Scientist: How does an antibody grip a surface where greasy side chains sit among charges and exposed loop backbone? Covering the greasy parts risks leaving polar groups without water or a partner. Our target is the FAD assembly factor SdhE, from a gammaproteobacterium.

Its sequence is: MVESVLGSDLPPLGQLRWQCRRGMLELDYILIGFLDQHYPELPVEDKHLFVRMLDFEDQLLLDWVMGNVVPSDTNIRRLVGLMQKELKTT

The starting antibody Fv is: VH: QVQLVQSGAEVKKPGASVKVSCKASGYNINNLLMNWVRQAPGQGLEWMGWILVKFGKINYAQKVQGRVTMTADTSTSTAYMDLRSLRSDDTAVYYCARLPTSDSENYKDVWGQGTTVTVSS VL: DIVMTQTPLSLSVTPGQPASISCKSSQSLLESDGNTYFYWYLQKPGQPPQLLIYKVSIRYSGVPDRFSGSGSGTDFTLKISRVEAEDVGIYYCMQLEHPPYTFGQGTKVEIK

A model of the two together, with the target as the first chain:
Amino acid sequence: MVESVLGSDLPPLGQLRWQCRRGMLELDYILIGFLDQHYPELPVEDKHLFVRMLDFEDQLLLDWVMGNVVPSDTNIRRLVGLMQKELKTT
Amino acid sequence: QVQLVQSGAEVKKPGASVKVSCKASGYNINNLLMNWVRQAPGQGLEWMGWILVKFGKINYAQKVQGRVTMTADTSTSTAYMDLRSLRSDDTAVYYCARLPTSDSENYKDVWGQGTTVTVSS
Amino acid sequence: DIVMTQTPLSLSVTPGQPASISCKSSQSLLESDGNTYFYWYLQKPGQPPQLLIYKVSIRYSGVPDRFSGSGSGTDFTLKISRVEAEDVGIYYCMQLEHPPYTFGQGTKVEIK
Repeated sequence: MVESVLGSDLPPLGQLRWQCRRGMLELDYILIGFLDQHYPELPVEDKHLFVRMLDFEDQLLLDWVMGNVVPSDTNIRRLVGLMQKELKTT
Repeated sequence: QVQLVQSGAEVKKPGASVKVSCKASGYNINNLLMNWVRQAPGQGLEWMGWILVKFGKINYAQKVQGRVTMTADTSTSTAYMDLRSLRSDDTAVYYCARLPTSDSENYKDVWGQGTTVTVSS
Repeated sequence: DIVMTQTPLSLSVTPGQPASISCKSSQSLLESDGNTYFYWYLQKPGQPPQLLIYKVSIRYSGVPDRFSGSGSGTDFTLKISRVEAEDVGIYYCMQLEHPPYTFGQGTKVEIK
């Protein structure tokens, strides 16, 4: 279990693309954009965190990224902050 | 009951500008990726672009790039599309819309009622 | 840009009879994720467009089961098994694959 945190256990990018398409144009744009532009360069720990975030419900993900709800998990909060920062700079 | 309500019809001369408003109610406009779509008389629908309001991210259709500015005022819950250097072929009904990519109980297809812009010399 | 081409552009139907509308895209709409971001809209007289079918074949909430979509790749079809008076309007196919998002020219359906 611990050794499976290494990059070899991450889903293929094509599968992640599927998981990023949520049905809301807002959320699809944000998640796909982050996947395409920033995910490949993330530390492995943060890649696993992103993958786990995709298991949450669409409305919660939207509320997190839009700043309507602050994630209780400090690691999720940090990754969401990165997504928000990248949206503002690009 | 999300609603998009647009400003009234406009008559303009070539070379002028028009600014169409779209007020969102029943939904936080900061969460909205607002699309703009137009329809010339007797013709089909043409996508003009979108604005992701919270972040000010914009994607303009190439055909109107350089002449269009999309903005929003979150304090009035209103999005705007400003089209400049008007030509007779800009005569159309202009729509604002939220477009789902899949069906969701909490995220439905929503269109404004349309704003007729007539450009004539 | 992905060009969407509809046929026919006009269709006159006896009430209760079937109707069929074709849409062809200038390039395949099948994505690497296995989805096809192809849609049908209906614009009734005096109204803005409304979503009818999403992802080729799935009826949008509240759409009667007499509407069905099919197709793959570049060739798509909307069928109405029994046209009713409330089905009058202009039908558009649309892709949400890549900006610019593009629509077909429209098919006007009317009752004779």

Colleague: Every structure and outcome here is a computed prediction, with no binding measurements behind it. Numbering runs sequentially along each chain, not by an antibody scheme. Binder residues are marked VH or VL, and unmarked ones belong to SdhE. Each design is built on the best so far, the template.

Scientist: Is binding preserved with VH lysine 54 to valine, VH lysine 57 to methionine and VL tyrosine 101 to valine?

Colleague: No, it's predicted to fall sharply. In the template, VH Lys54 hydrogen-bonds to the Met66 backbone, VH Lys57 bonds to Thr90, and VL Tyr101 rests on Leu25. The new side chains can't donate hydrogen bonds, but the variant can't be placed reliably, so the cause stays open.

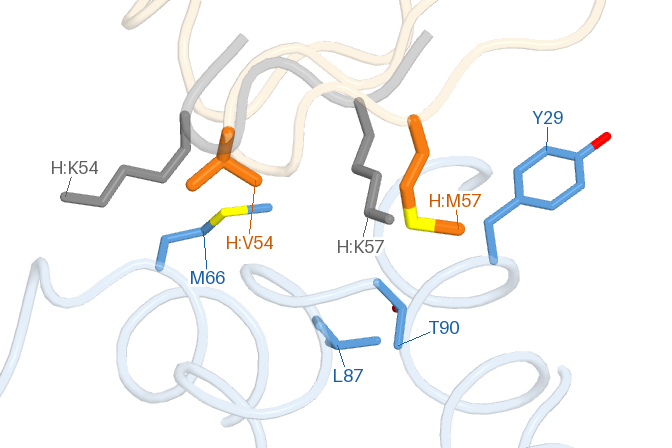
VH lysine 54 to valine and lysine 57 to methionine, old side chains gray and new orange, with target Tyr29, Met66, Leu87 and Thr90 blue. Throughout, dashed lines are the polar contacts of just the one model drawn; only those that persist from model to model count as bonds in the text.

Scientist: How does VL asparagine 35 to tyrosine measure up?

Colleague: It probably matches the template, which stays. VL Asn35 has no stable contact, whereas the tyrosine's backbone bonds to Arg21. VH Thr101 loses its bonds to Gly23, perhaps cancelling the gain.

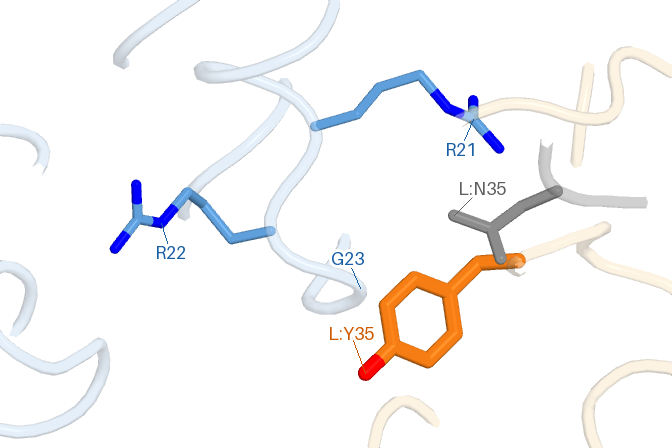
VL asparagine 35 to tyrosine near target Arg21, Arg22 and Gly23, with the old binder overlaid on the new pose.

Scientist: Following VL serine 32 to glycine, how does binding compare?

Colleague: It's predicted to bind better, and becomes the template. The serine grazes Arg17 and the glycine grazes Trp18, but nearby VL Asp33 gains a salt bridge to Arg21, and the VL Asn35 backbone bonds to that arginine too. Glycine's flexibility may let the loop settle around it.

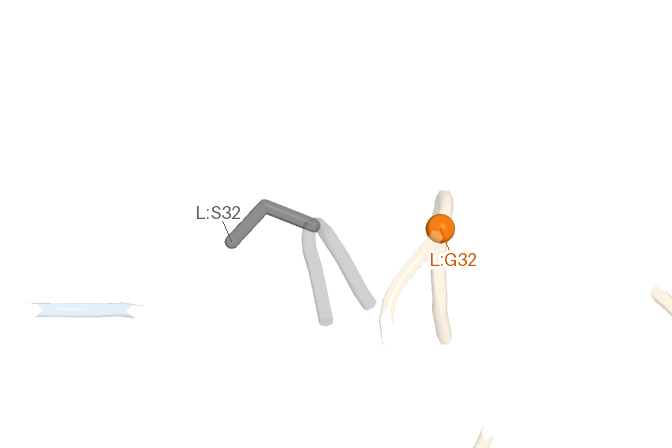
VL serine 32 to glycine, with the old binder overlaid on the new pose.

Scientist: If we swap VH leucine 32 to histidine, does it hold on any differently?

Colleague: Not really, by prediction, so the template stands. Either residue only brushes Glu26, which suggests little depends on this side chain.

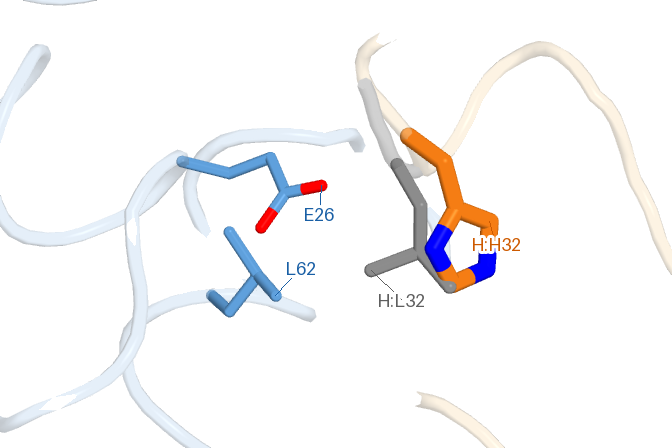
VH leucine 32 to histidine near target Glu26 and Leu62.

Scientist: How would binding shift with VH leucine 33 to tyrosine and VH tyrosine 107 to tryptophan?

Colleague: It's expected to weaken greatly. VH Leu33 lies against Leu25 and Glu26, while VH Tyr107 contacts Met24 and Leu62 and bonds to Gln59. Larger residues might crowd these sites, but no dependable arrangement emerges to show that.

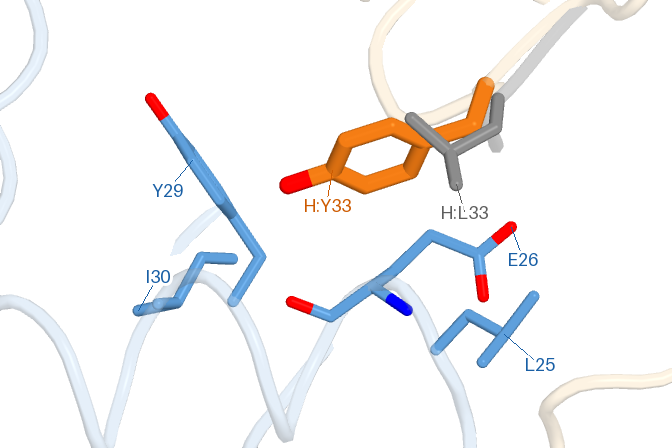
VH leucine 33 to tyrosine, overlaid on the earlier pose, near target Leu25, Glu26, Tyr29 and Ile30.

Scientist: Does VH leucine 33 to phenylalanine make a tighter or looser binder?

Colleague: Tighter in the model, and we carry it forward. The residue keeps leucine's packing against Leu25 and Glu26 and its backbone bond to Glu26, and now reaches Tyr29. A broad, nonpolar ring seems to suit this helix face.

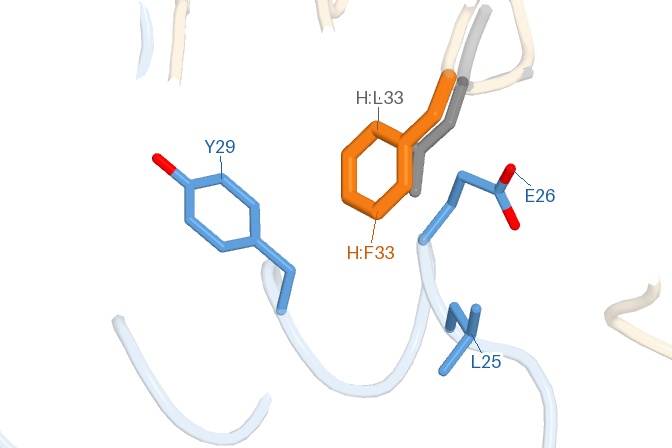
VH leucine 33 to phenylalanine near target Leu25, Glu26 and Tyr29.

Scientist: Does binding survive VH tryptophan 50 to tyrosine?

Colleague: It's predicted to be much reduced. Tryptophan presses against Tyr29, while tyrosine makes no lasting contact. The larger ring system probably supplies the necessary reach.

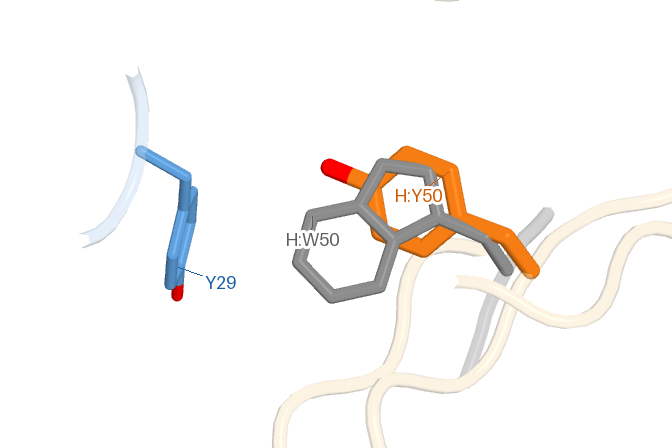
VH tryptophan 50 to tyrosine near target Tyr29.

Scientist: How do you rate VL glutamate 31 to aspartate, VL aspartate 33 to glycine and VL asparagine 35 to tyrosine together?

Colleague: This design probably outperforms the template, and replaces it. VL Asp31 takes over the Arg21 salt bridge from VL Asp33, where the glutamate had no steady partner. VL Tyr35 keeps asparagine's backbone bond and lies along Arg21, Arg22 and Gly23, bonding to their backbone. That tyrosine made no clear difference alone on the starting design, so any benefit may depend on its neighbours.

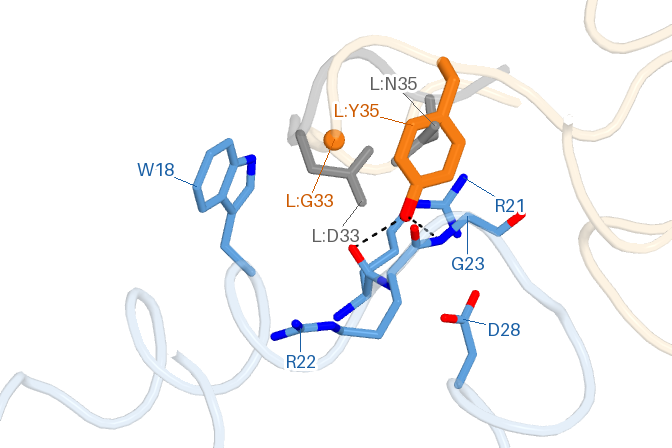
VL asparagine 35 to tyrosine and aspartate 33 to glycine near target Trp18, Arg21, Arg22 and Gly23.

Scientist: After VH asparagine 30 to serine, VH phenylalanine 33 to lysine and VL aspartate 31 to glutamate, how does it compare?

Colleague: It's predicted to bind worse. VH Ser30 loses a faint touch on Met66, VH Lys33 reaches Tyr29 but not Leu25, and VL Glu31 contacts Arg21 without the salt bridge. Lost packing and lost charge pairing could both contribute.

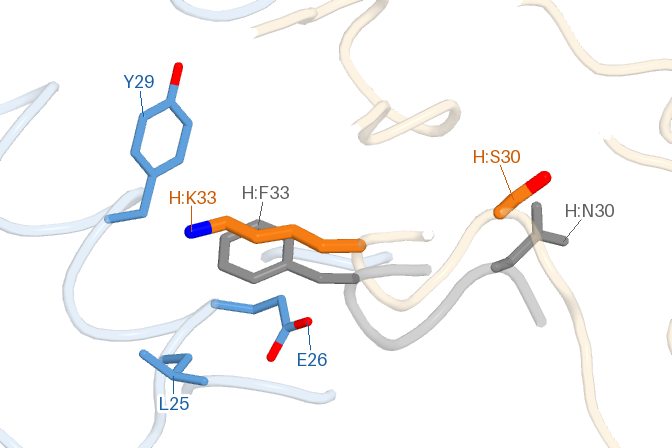
VH phenylalanine 33 to lysine and asparagine 30 to serine near target Leu25, Glu26 and Tyr29.

Scientist: Does VH phenylalanine 33 to alanine change its hold?

Colleague: Yes, it loses much of its predicted hold. The backbone bond to Glu26 survives, but a methyl group reaches neither Leu25 nor Tyr29, so the ring's packing appears important.

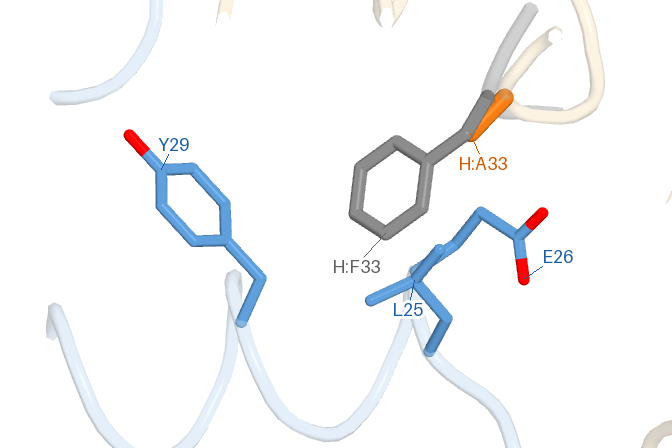
VH phenylalanine 33 to alanine near target Leu25, Glu26 and Tyr29.

Scientist: Which way would binding move with VH lysine 54 to alanine, VH lysine 57 to leucine and VH serine 102 to methionine?

Colleague: It would likely weaken, the model says. The lysines' bonds to the Met66 and Thr90 backbone disappear. VH Leu57 finds Tyr29, and VH Met102 meets Met24 where serine had no regular contact, but this greasy packing apparently doesn't compensate.

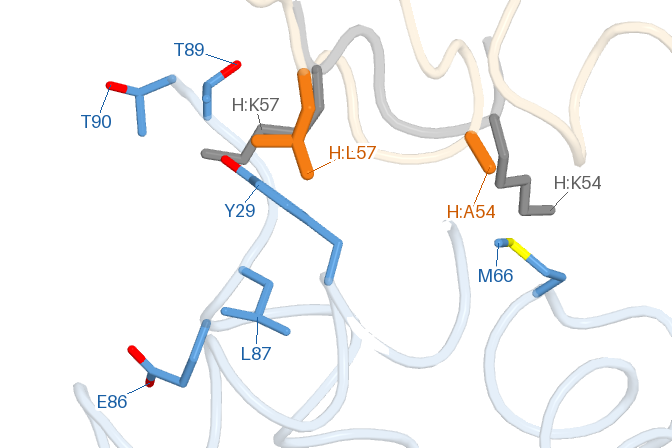
VH lysine 57 to leucine and lysine 54 to alanine near target Tyr29, Met66, Leu87 and Thr90.

Scientist: Is it tighter or looser with VH leucine 52 to asparagine and VH threonine 101 to serine?

Colleague: Far looser, as computed. In the template, VH Leu52 sits against Tyr29 and Met66, and VH Thr101 against Leu25. A polar amide may suit leucine's hydrophobic spot poorly, but the variant's placement is too uncertain to tell.

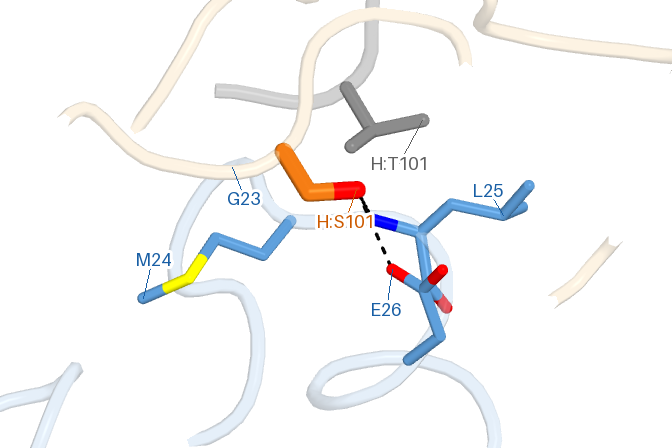
VH threonine 101 to serine near target Gly23, Met24, Leu25 and Glu26.

Scientist: On the present template, is binding preserved with VH tryptophan 50 to tyrosine?

Colleague: No, predicted binding is reduced. Tyrosine only skims Tyr29, where tryptophan packs against it. The smaller ring falls short in both backgrounds.

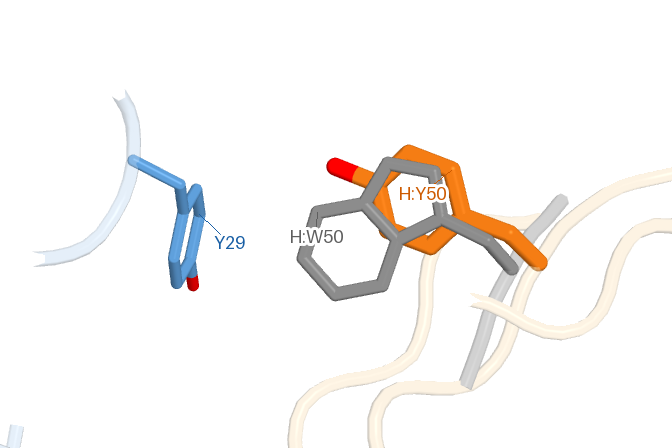
VH tryptophan 50 to tyrosine beside target Tyr29.

Scientist: How would you assess VH phenylalanine 33 to isoleucine, VL tyrosine 35 to tryptophan and VL tyrosine 37 to histidine?

Colleague: That design probably underperforms the template by a wide margin. VH Ile33 misses Tyr29. The VL tyrosines' hydrogen bonds to the backbone from Arg21 to Met24, and to Asp28, give way to glancing contacts. The replacement rings can donate bonds too, but presumably not from the same places.

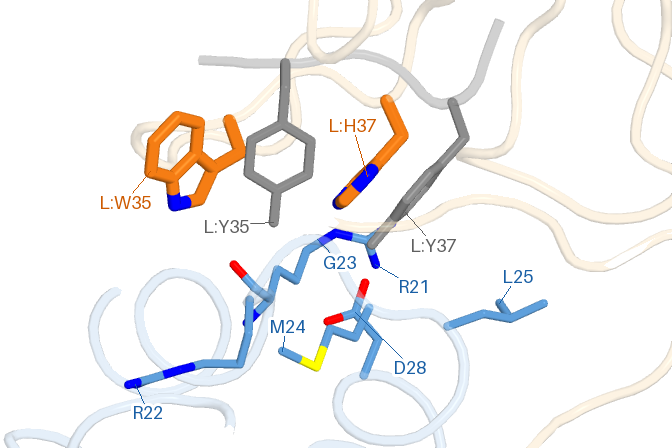
VL tyrosine 37 to histidine and tyrosine 35 to tryptophan near target Arg21 through Leu25 and Asp28.

Scientist: And following VH phenylalanine 33 to isoleucine alone?

Colleague: It's modelled to bind worse. Isoleucine keeps Leu25 and Glu26 but loses Tyr29, so being hydrophobic seems insufficient. The drop is milder than in the previous design, suggesting the VL substitutions add their own harm.

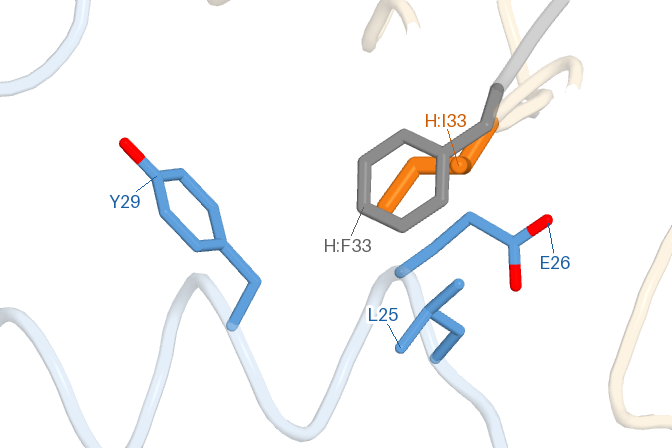
VH phenylalanine 33 to isoleucine near target Leu25, Glu26 and Tyr29.

Scientist: With VH tyrosine 107 to leucine and VL tyrosine 101 to isoleucine, is the grip any different?

Colleague: Yes, the predicted grip is far weaker. VH Tyr107 packs against Met24 and bonds to Gln59, whereas leucine, with no ring or hydroxyl, hardly reaches Met24. VL Ile101 loses a slight contact with Leu25. The VH change looks costlier, though neither is isolated.

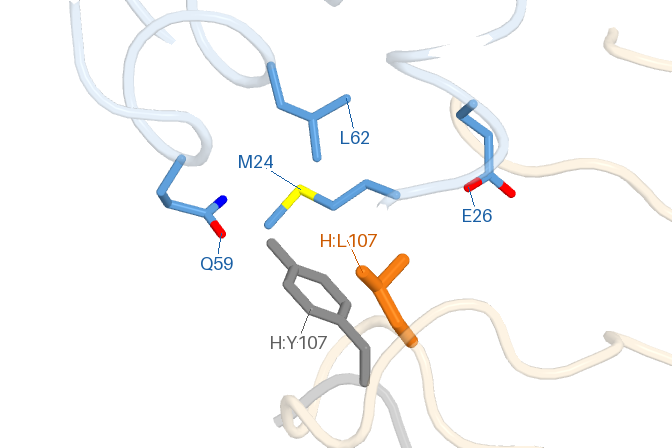
VH tyrosine 107 to leucine near target Met24, Glu26, Gln59 and Leu62.

Scientist: How would binding respond to VH threonine 101 to serine and VL leucine 96 to alanine?

Colleague: It's expected to strengthen, and both enter the template. VH Ser101 contacts Met24 where threonine met Leu25. VL Ala96 stays against Leu25, and VH Leu99 now joins it. Smaller side chains may let Leu25 nestle in differently, though neither substitution earns the credit alone. VH Tyr107 loses its Gln59 bond, so that bond seems dispensable.

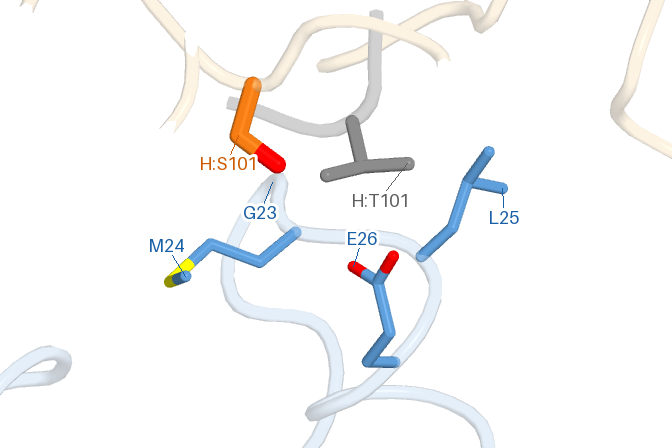
VH threonine 101 to serine beside target Gly23, Met24, Leu25 and Glu26.

Scientist: Is the VH phenylalanine 33 to methionine variant tighter or looser?

Colleague: Much looser, by prediction. Methionine still touches Glu26 but loses the backbone bond and the packing against Leu25 and Tyr29. A flexible chain apparently can't stand in for the flat ring.

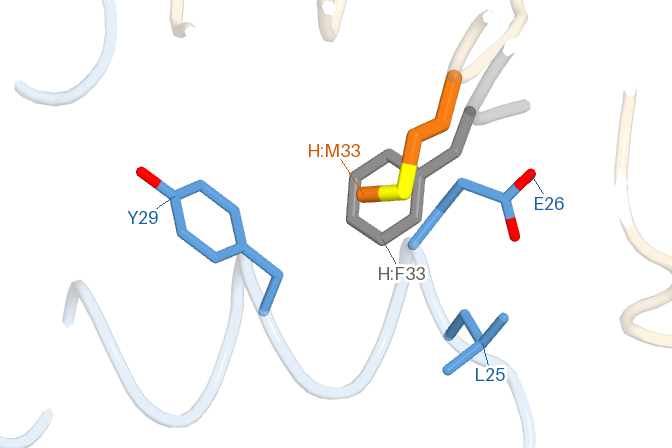
VH phenylalanine 33 to methionine near target Leu25, Glu26 and Tyr29.

Scientist: Which design comes out best overall?

Colleague: The one carrying VH Phe33 and VH Ser101 with VL Asp31, VL Gly32, VL Gly33, VL Tyr35 and VL Ala96. It's predicted to be far better than the start, with a confidently modelled interface.

Its sequence is: VH: QVQLVQSGAEVKKPGASVKVSCKASGYNINNLFMNWVRQAPGQGLEWMGWILVKFGKINYAQKVQGRVTMTADTSTSTAYMDLRSLRSDDTAVYYCARLPSSDSENYKDVWGQGTTVTVSS VL: DIVMTQTPLSLSVTPGQPASISCKSSQSLLDGGGYTYFYWYLQKPGQPPQLLIYKVSIRYSGVPDRFSGSGSGTDFTLKISRVEAEDVGIYYCMQAEHPPYTFGQGTKVEIK

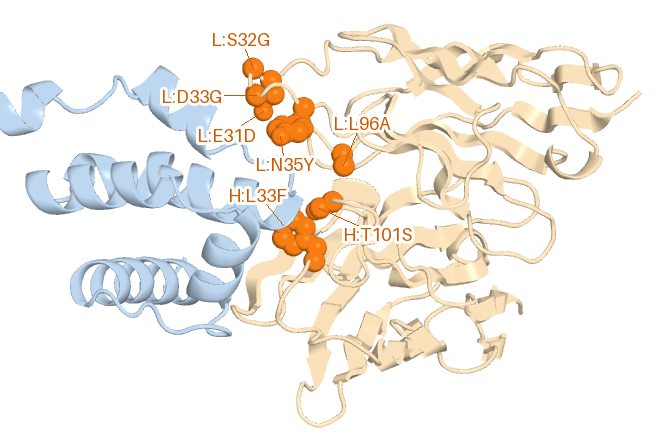
The final complex, with the target pale blue, the binder pale orange and side chains that differ from the start as orange spheres.

Scientist: So what does this target want from a binder?

Colleague: The predictions favor broad nonpolar cover for the helix bearing Leu25, Glu26 and Tyr29: phenylalanine at VH 33, tryptophan at VH 50 and leucine at VH 52. VH Phe55 extends that cover to Met66 and Leu87, and VH Tyr107 to Met24. They favor polar partners around it, with lysines at VH 54 and 57 for exposed backbone, tyrosines at VL 35 and 37 along the Arg21 to Met24 loop, and aspartate at VL 31, followed by glycines, to pair with Arg21. Small residues at VH 101 and VL 96 are favored together.

The clearest things to avoid are a nonaromatic residue at VH 33 and tyrosine at VH 50. Less certainly, since the evidence comes from combined substitutions, the predictions also argue against making those lysines greasy, making VH 52 polar, or replacing the tyrosines that line the target's loop.